The target is a bacterial DUF159 family protein.

Target sequence: MCGGAYFQYGDEFMRMYFPNPKAMLPVLKKDGSIELLPWGRRQKQPGFLPVTGWAKIESIYGGVWERYFPKPVKIPVLAFMEKDFEGQSHWYDLQKGQYIQGLVAKEGNERRVYVVTLEPEPEDAQIHSRWPRVVQNGERQINY

Starting binder sequence: MKELLEEYERMVRKMSDKEKANLAIDVYLRMRKRQRAGEKFEEEDYILLYALLEEVDFDELEKQGRKRGMTDEDMKEFWSINEKAIRFVFKNQ

Predicted complex (target, then binder):
């Protein structure tokens, strides 16, 4: 389960951690630019969108996200973080052309991005029980 | 399926917001017609709709849908089919 992200926005390199209620994630737009959106919703934050940072792919299969006008998006990060069983943080680099699969949800004027997760590959299952879906989507220019 | 998705993504990125919205509605209407006839959706329509959803502007999509006479109930059905397209692509990636 992705608990942190490291990415470029403009000239800056940012680290975002889900426990921070102000955490934002980058969403790639059609023109190659990046829009920062709130990373999910926390219990104390007002709104109607799900109180989480992640969209389990099983929930998507079950139709849970239908009512939130879901939009699949690419999250262009340099690395993501997971904690292991012992609480140690591990950062995993993405290769060029790889993105984290995201889902943008909408309710009125509320817009938030969620990281799509799935069951990890056997080698990653030793680290955590959920893994961010990483997708390969060829070369795209990013206008930071 | 990856190759077709990438091809559609390249095509969609060259389209205007209005063109994408109208094509998404066209694909929806075609899929709705098949659904009401008891037919299965074409895999290519799922993939095309997914690629359009990745790039579409929500406000433009609603605007064009309303111009074409889509009611609130039509729009709800549209989003239900959109979610099915997302599920199909996610399951077959």

All structures and outcomes below are computed from a structural model, so they are plausible predictions that no experiment has checked.

## Design 1: E55D and E83G

Q: What happens when the starting binder takes two replacements together, E55D in helix 3 and E83G in helix 5?

A: The pair is predicted to improve binding, and this design becomes the incumbent, the best so far and the base for further replacements. The shorter D55 still rests against target K30, though here it loses a hydrogen bond to that residue's backbone and a salt bridge to target R140. G83 gives up packing against target E66 and P70 but removes a negative charge beside E66. Relief of that repulsion may explain the gain, although neither replacement is tested alone.

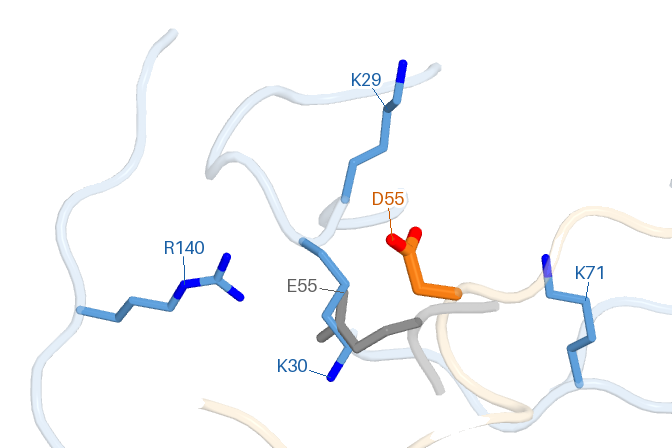
E55D is shown with the old side chain in gray, the new one in orange, and target K29, K30, K71 and R140 in blue. The close-ups each come from a single predicted structure, whose polar contacts are dashed; some don't hold up in repeat predictions, and the text doesn't count them.

## Design 2: E54D

Q: How does the same shortening play out next door in helix 3, as E54D?

A: It brings a large predicted loss. Binder E54 lies against target P72 and forms a salt bridge with target K74, whereas the D54 design cannot be placed reliably on the target. Aspartate keeps the charge but is one methylene shorter, which suggests that reach matters here.

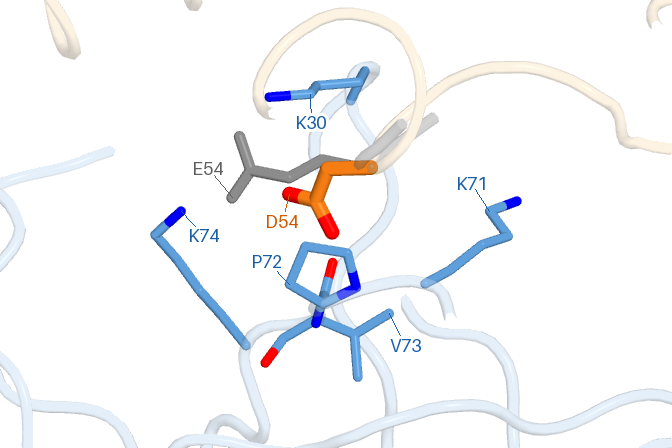
E54D is overlaid on the incumbent's pose, near target K71, P72, V73 and K74.

## Design 3: I86Y

Q: What does an aromatic ring do in helix 5, with I86Y?

A: The calculation strongly disfavors it. Binder I86 sits against target P70 and P72, and with tyrosine no dependable bound arrangement emerges. A compact hydrocarbon suits proline rings, and the larger, partly polar tyrosine probably fits them poorly.

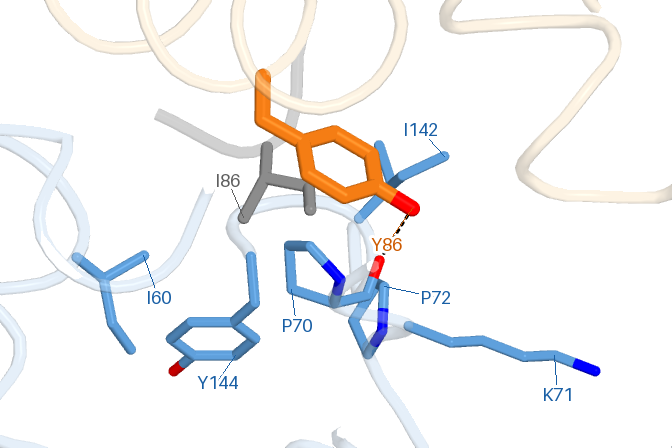
I86Y appears with target residues including I60, P70, K71 and P72.

## Design 4: W79Y

Q: What follows from exchanging one aromatic residue for another in helix 5, with W79Y?

A: The design underperforms in silico. Binder W79 covers target F69 and P70, while the smaller tyrosine reaches only F69. The uncovered proline may contribute to the loss, which comes despite new contacts from binder L53 to target P72 and binder I86 to target L103.

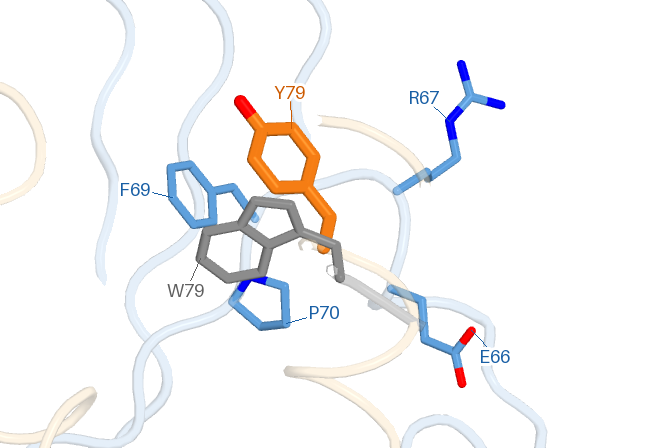
W79Y is shown beside target E66, R67, F69 and P70.

## Design 5: K2G

Q: How does the binder respond to K2G, which removes a side chain at the start of helix 1?

A: The replacement is predicted to be neutral and is not kept. Binder K2 only grazes target Q136, and glycine makes no lasting contact, so there seems to be little to lose.

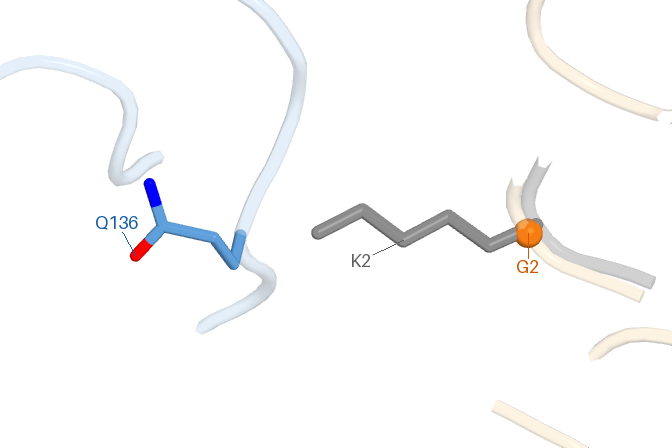
K2G is shown near target Q136.

## Design 6: F58Y

Q: What is the effect of adding a hydroxyl in helix 4, with F58Y?

A: The result is a large predicted gain and a new incumbent. Binder F58 already lies against target F69, K71 and K106. Tyrosine keeps those contacts, extends to target V104 and R111, and hydrogen-bonds to the backbone of F69 and V104. The hydroxyl plausibly anchors an already well-seated ring by pairing with main-chain polar groups. Elsewhere, salt bridges form from binder D17 to target K30 and from binder D59 to target R111.

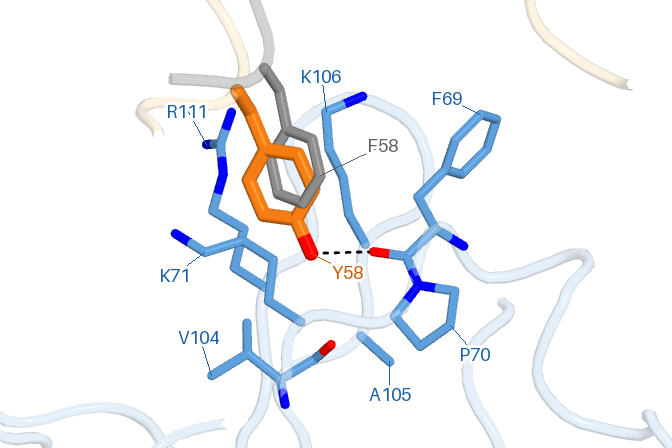
F58Y is shown among target residues including F69, K71, V104, K106 and R111.

## Design 7: W79F

Q: With binder Y58 in place, how does W79F fare in helix 5?

A: It is predicted to impair binding. Like tyrosine, phenylalanine keeps the contact with target F69 and gives up target P70, and the salt bridge from binder D59 to target R111 also disappears. Since both single rings fall short, tyrosine's hydroxyl is unlikely to be the main problem at this position.

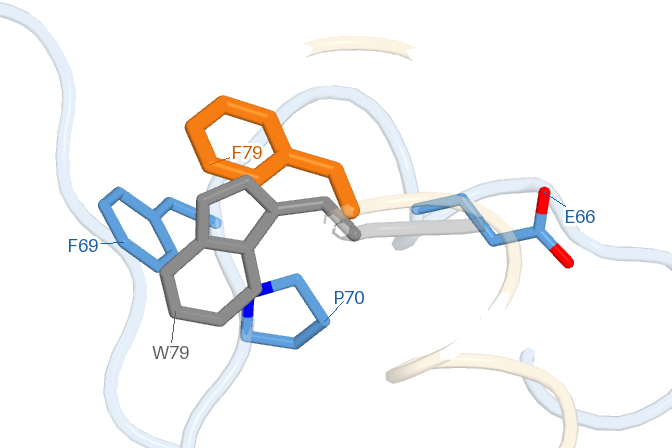
W79F appears beside target E66, F69 and P70.

## Design 8: E6F and R13N

Q: What comes of replacing two charged residues in helix 1, with E6F and R13N?

A: The design performs about as well as the incumbent in silico, and neither replacement is carried forward. Binder F6 settles against target N137 and G138, which E6 only brushes. Binder N13 keeps arginine's contact with target K30 and removes a positive charge near target R140, while binder D17 loses its salt bridge to K30. These effects may be small, or they may cancel.

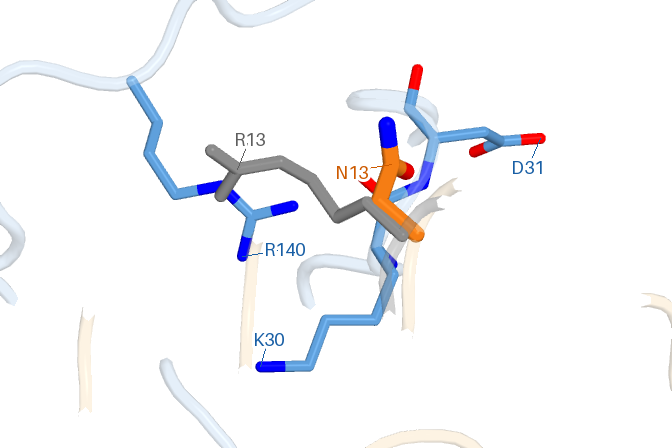
R13N is shown with target K30, D31 and R140.

## Design 9: I86F

Q: How does a purely hydrocarbon ring behave in helix 5, with I86F?

A: It is predicted to be highly deleterious. In place of isoleucine's fit against target P70 and P72, the model offers no trustworthy complex. Phenylalanine shares this result with tyrosine, which points to ring size or shape more than to the hydroxyl.

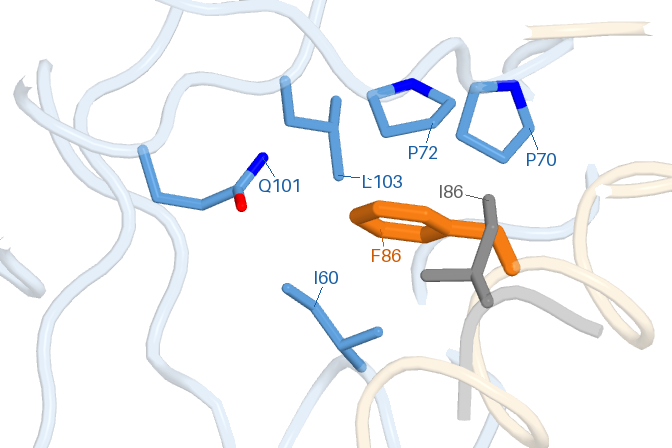
I86F is shown near target I60, P70, P72, Q101 and L103.

## Design 10: E9H

Q: What does histidine do in helix 1, with E9H?

A: The design underperforms badly in silico. Binder E9 makes a salt bridge with target K74 and a hydrogen bond with target N137. Histidine makes neither and hardly reaches K74. A mostly uncharged ring appears to be a poor substitute for a carboxylate that serves both partners.

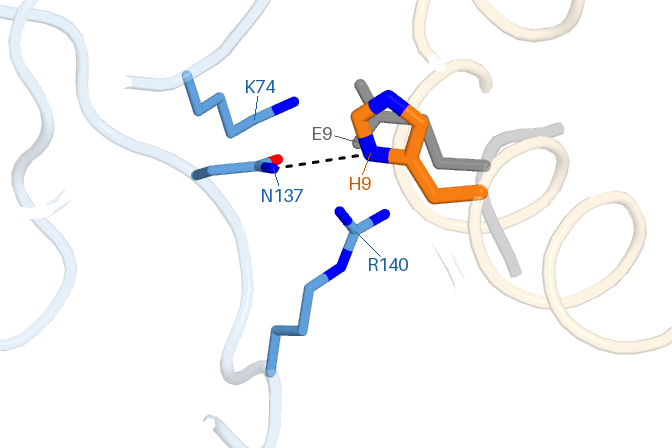
E9H appears with target K74, N137 and R140.

## Design 11: E9R

Q: And what of a long, positive side chain at the same position, E9R?

A: This too is a large predicted loss. Glutamate's bonds to target K74 and N137 vanish, and arginine brings its own positive charge close to that lysine. Taken with E9H, this suggests that losing the acidic partner is costly even without added repulsion.

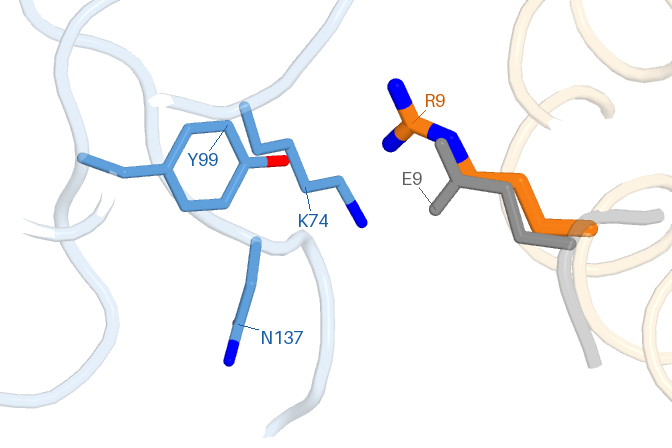
E9R is shown beside target K74, Y99 and N137.

## Design 12: W79L

Q: How does an aliphatic side chain compare with tryptophan in helix 5, in W79L?

A: The calculation rates the two about equally, so W79 stays. Leucine touches target F69 and loses target P70, just as tyrosine and phenylalanine do, so that lost contact alone cannot decide the outcome. In this design, however, binder Y58 moves against P70 and hydrogen-bonds to its backbone, and binder D59 pairs with target K106. These contacts may compensate, although some hydrogen bonds are lost elsewhere.

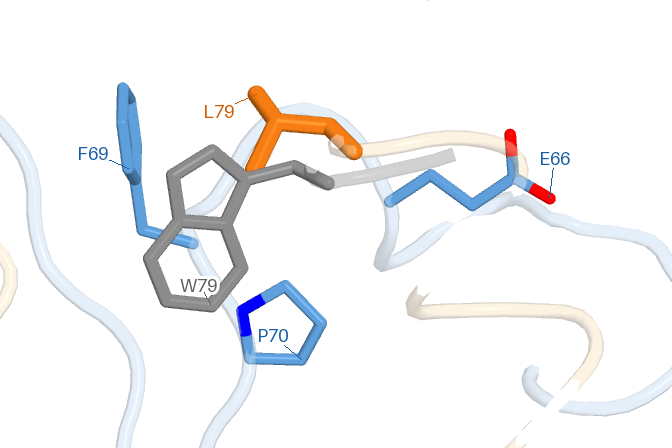
W79L is shown with target E66, F69 and P70.

## Design 13: Y58D and F90Y

Q: What happens when Y58D in helix 4 is combined with F90Y in helix 5?

A: The combination is strongly disfavored by the calculation. Binder D58 forms a salt bridge with target K71 but surrenders tyrosine's broad packing and backbone hydrogen bonds. Binder Y90 retains phenylalanine's contacts with target I57, I60, Q101, V116 and R133, adds target P72, and hydrogen-bonds to Q101 and the backbone of target G102. Losing the ring at position 58 is the likelier cause, but the separate effects are unknown.

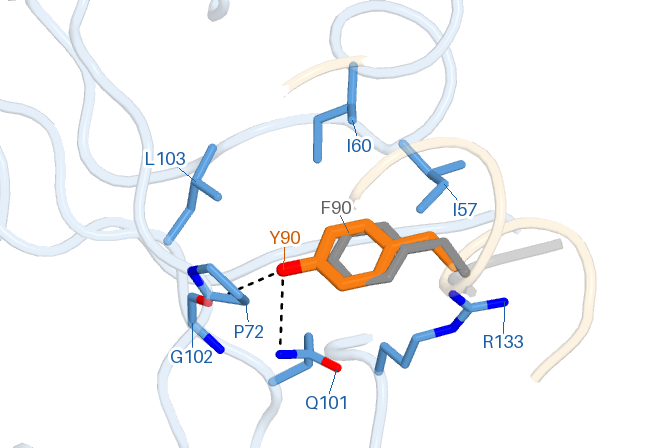
F90Y is shown among target I57, I60, P72, Q101, G102, L103 and R133.

## Design 14: L53M

Q: What does an unbranched, more flexible side chain do in helix 3, with L53M?

A: It is predicted to be beneficial, and the design becomes the incumbent. Leucine and methionine both merely skim target K71 and P72. Binder V56 gains packing against K71, while salt bridges from binder D59 to target R111 and binder R87 to target E66 drop away. The contacts do not clearly explain the gain.

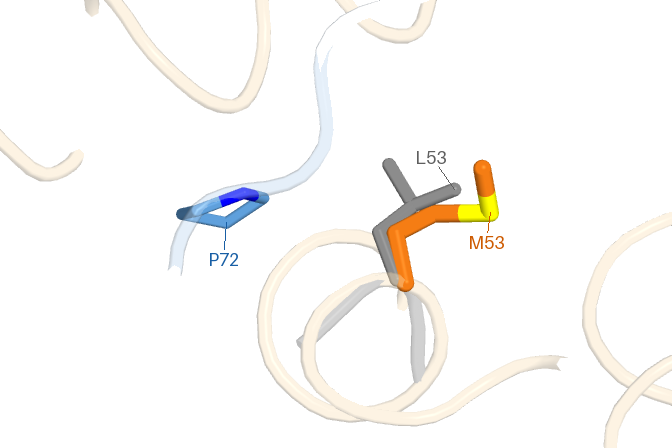
L53M is shown next to target P72.

## Design 15: I86F

Q: How does I86F in helix 5 fare now that the binder carries M53?

A: Once more it is predicted to impair binding severely. Isoleucine rests on target P70 and P72, while the phenylalanine design finds no convincing placement. The apparent mismatch of the ring persists with either residue at binder position 53.

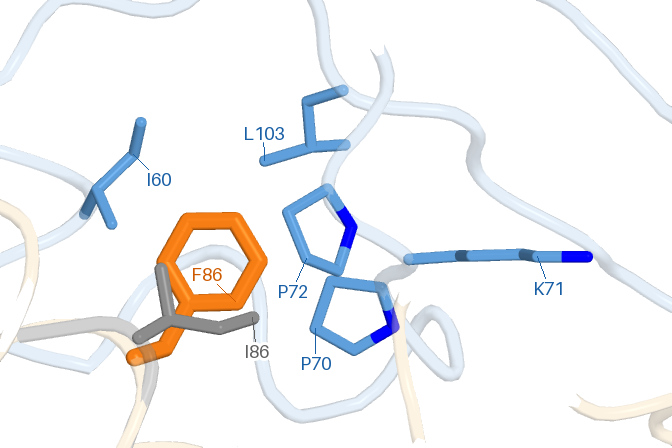
I86F appears with target I60, P70, K71, P72 and L103.

## Design 16: I86K

Q: What about a slender, charged side chain there, I86K?

A: The predicted loss is again large. Isoleucine's contacts with the target prolines give way to a complex too uncertain to interpret. Lysine has no ring, so avoiding aromatic bulk is not enough, and the site probably needs a side chain both compact and nonpolar.

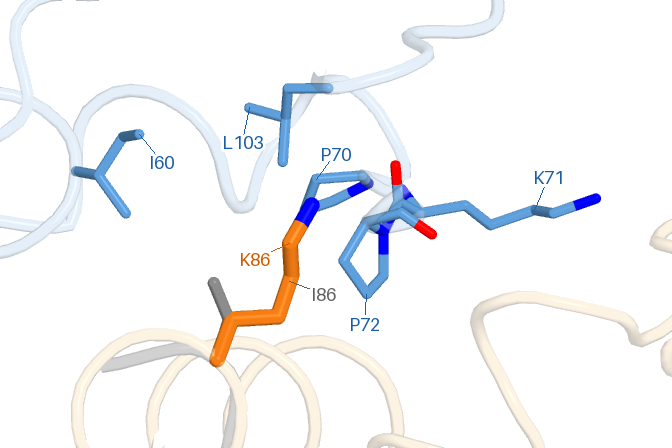
I86K is overlaid on the incumbent's pose, near target I60, P70, K71, P72 and L103.

## Design 17: R13D

Q: What results from reversing a charge in helix 1, with R13D?

A: Predicted binding is essentially unchanged, and R13 is retained. Binder R13 leans on target K30 and R140 despite their like charges. Aspartate exchanges that packing for a salt bridge to R140, while binder E9 loses its hydrogen bond to target N137. The trade seems to come out even.

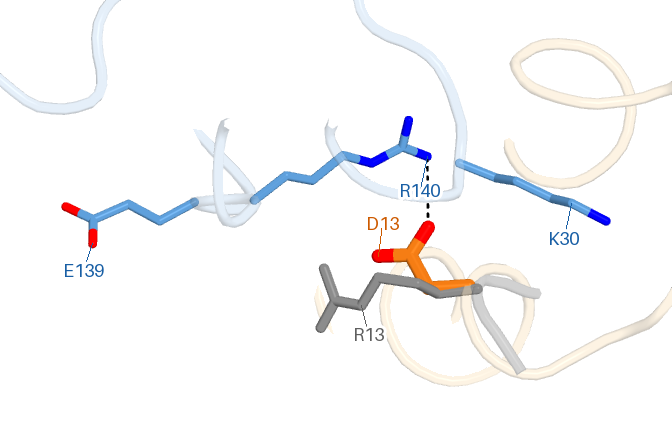
R13D is shown with target K30, E139 and R140.

## Design 18: S80H

Q: How does a larger polar residue do in helix 5, with S80H?

A: The calculation neither favors nor disfavors it, so the incumbent stands. Binder S80 scarcely meets target E66, whereas histidine lies against it and forms a hydrogen bond. Binder V56 meanwhile loses its packing against target K71. The new bond may add little because water can also satisfy these groups.

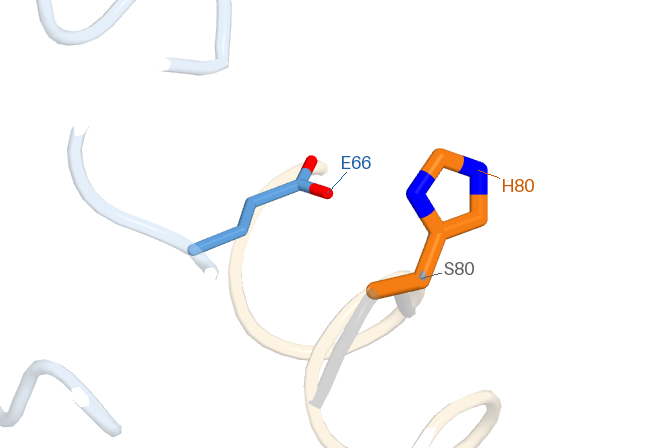
S80H is shown beside target E66.

## What the target asks of a binder

The best design overall is design 14, which carries E55D, E83G, F58Y and L53M and far outperforms the starting binder in silico.

Final sequence: MKELLEEYERMVRKMSDKEKANLAIDVYLRMRKRQRAGEKFEEEDYILLYALMEDVDYDELEKQGRKRGMTDEDMKEFWSINGKAIRFVFKNQ

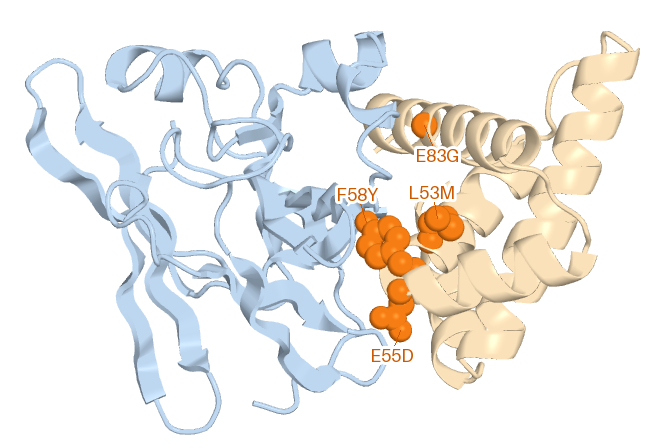
The whole final complex is shown with the target in pale blue, the binder in pale orange, and side chains that differ from the start as orange spheres.

The predictions favor a binder that closely covers the target stretch from F69 to K74. At binder position 58 they prefer tyrosine, whose ring lies against target F69, K71, K106 and R111 while its hydroxyl reaches the backbone. At binder position 86 they prefer isoleucine against target P70 and P72. Binder position 79 does well with tryptophan or leucine beside target F69, and methionine is favored over leucine at position 53 for reasons that remain unclear.

They also favor glutamate at binder positions 9 and 54, both paired with target K74. Binder F90 extends the modelled interface over target I57, I60 and V116, although it is never varied alone. Binder D55 and G83 are supported only as a pair, possibly because G83 removes an acid near target E66.

The calculations advise against aromatic rings or lysine at binder position 86, phenylalanine or tyrosine at 79, a shorter acid at 54, histidine or arginine at 9, and probably loss of the ring at 58. The replacements tried at binder positions 2, 6, 13 and 80 make little predicted difference, even where they add a contact.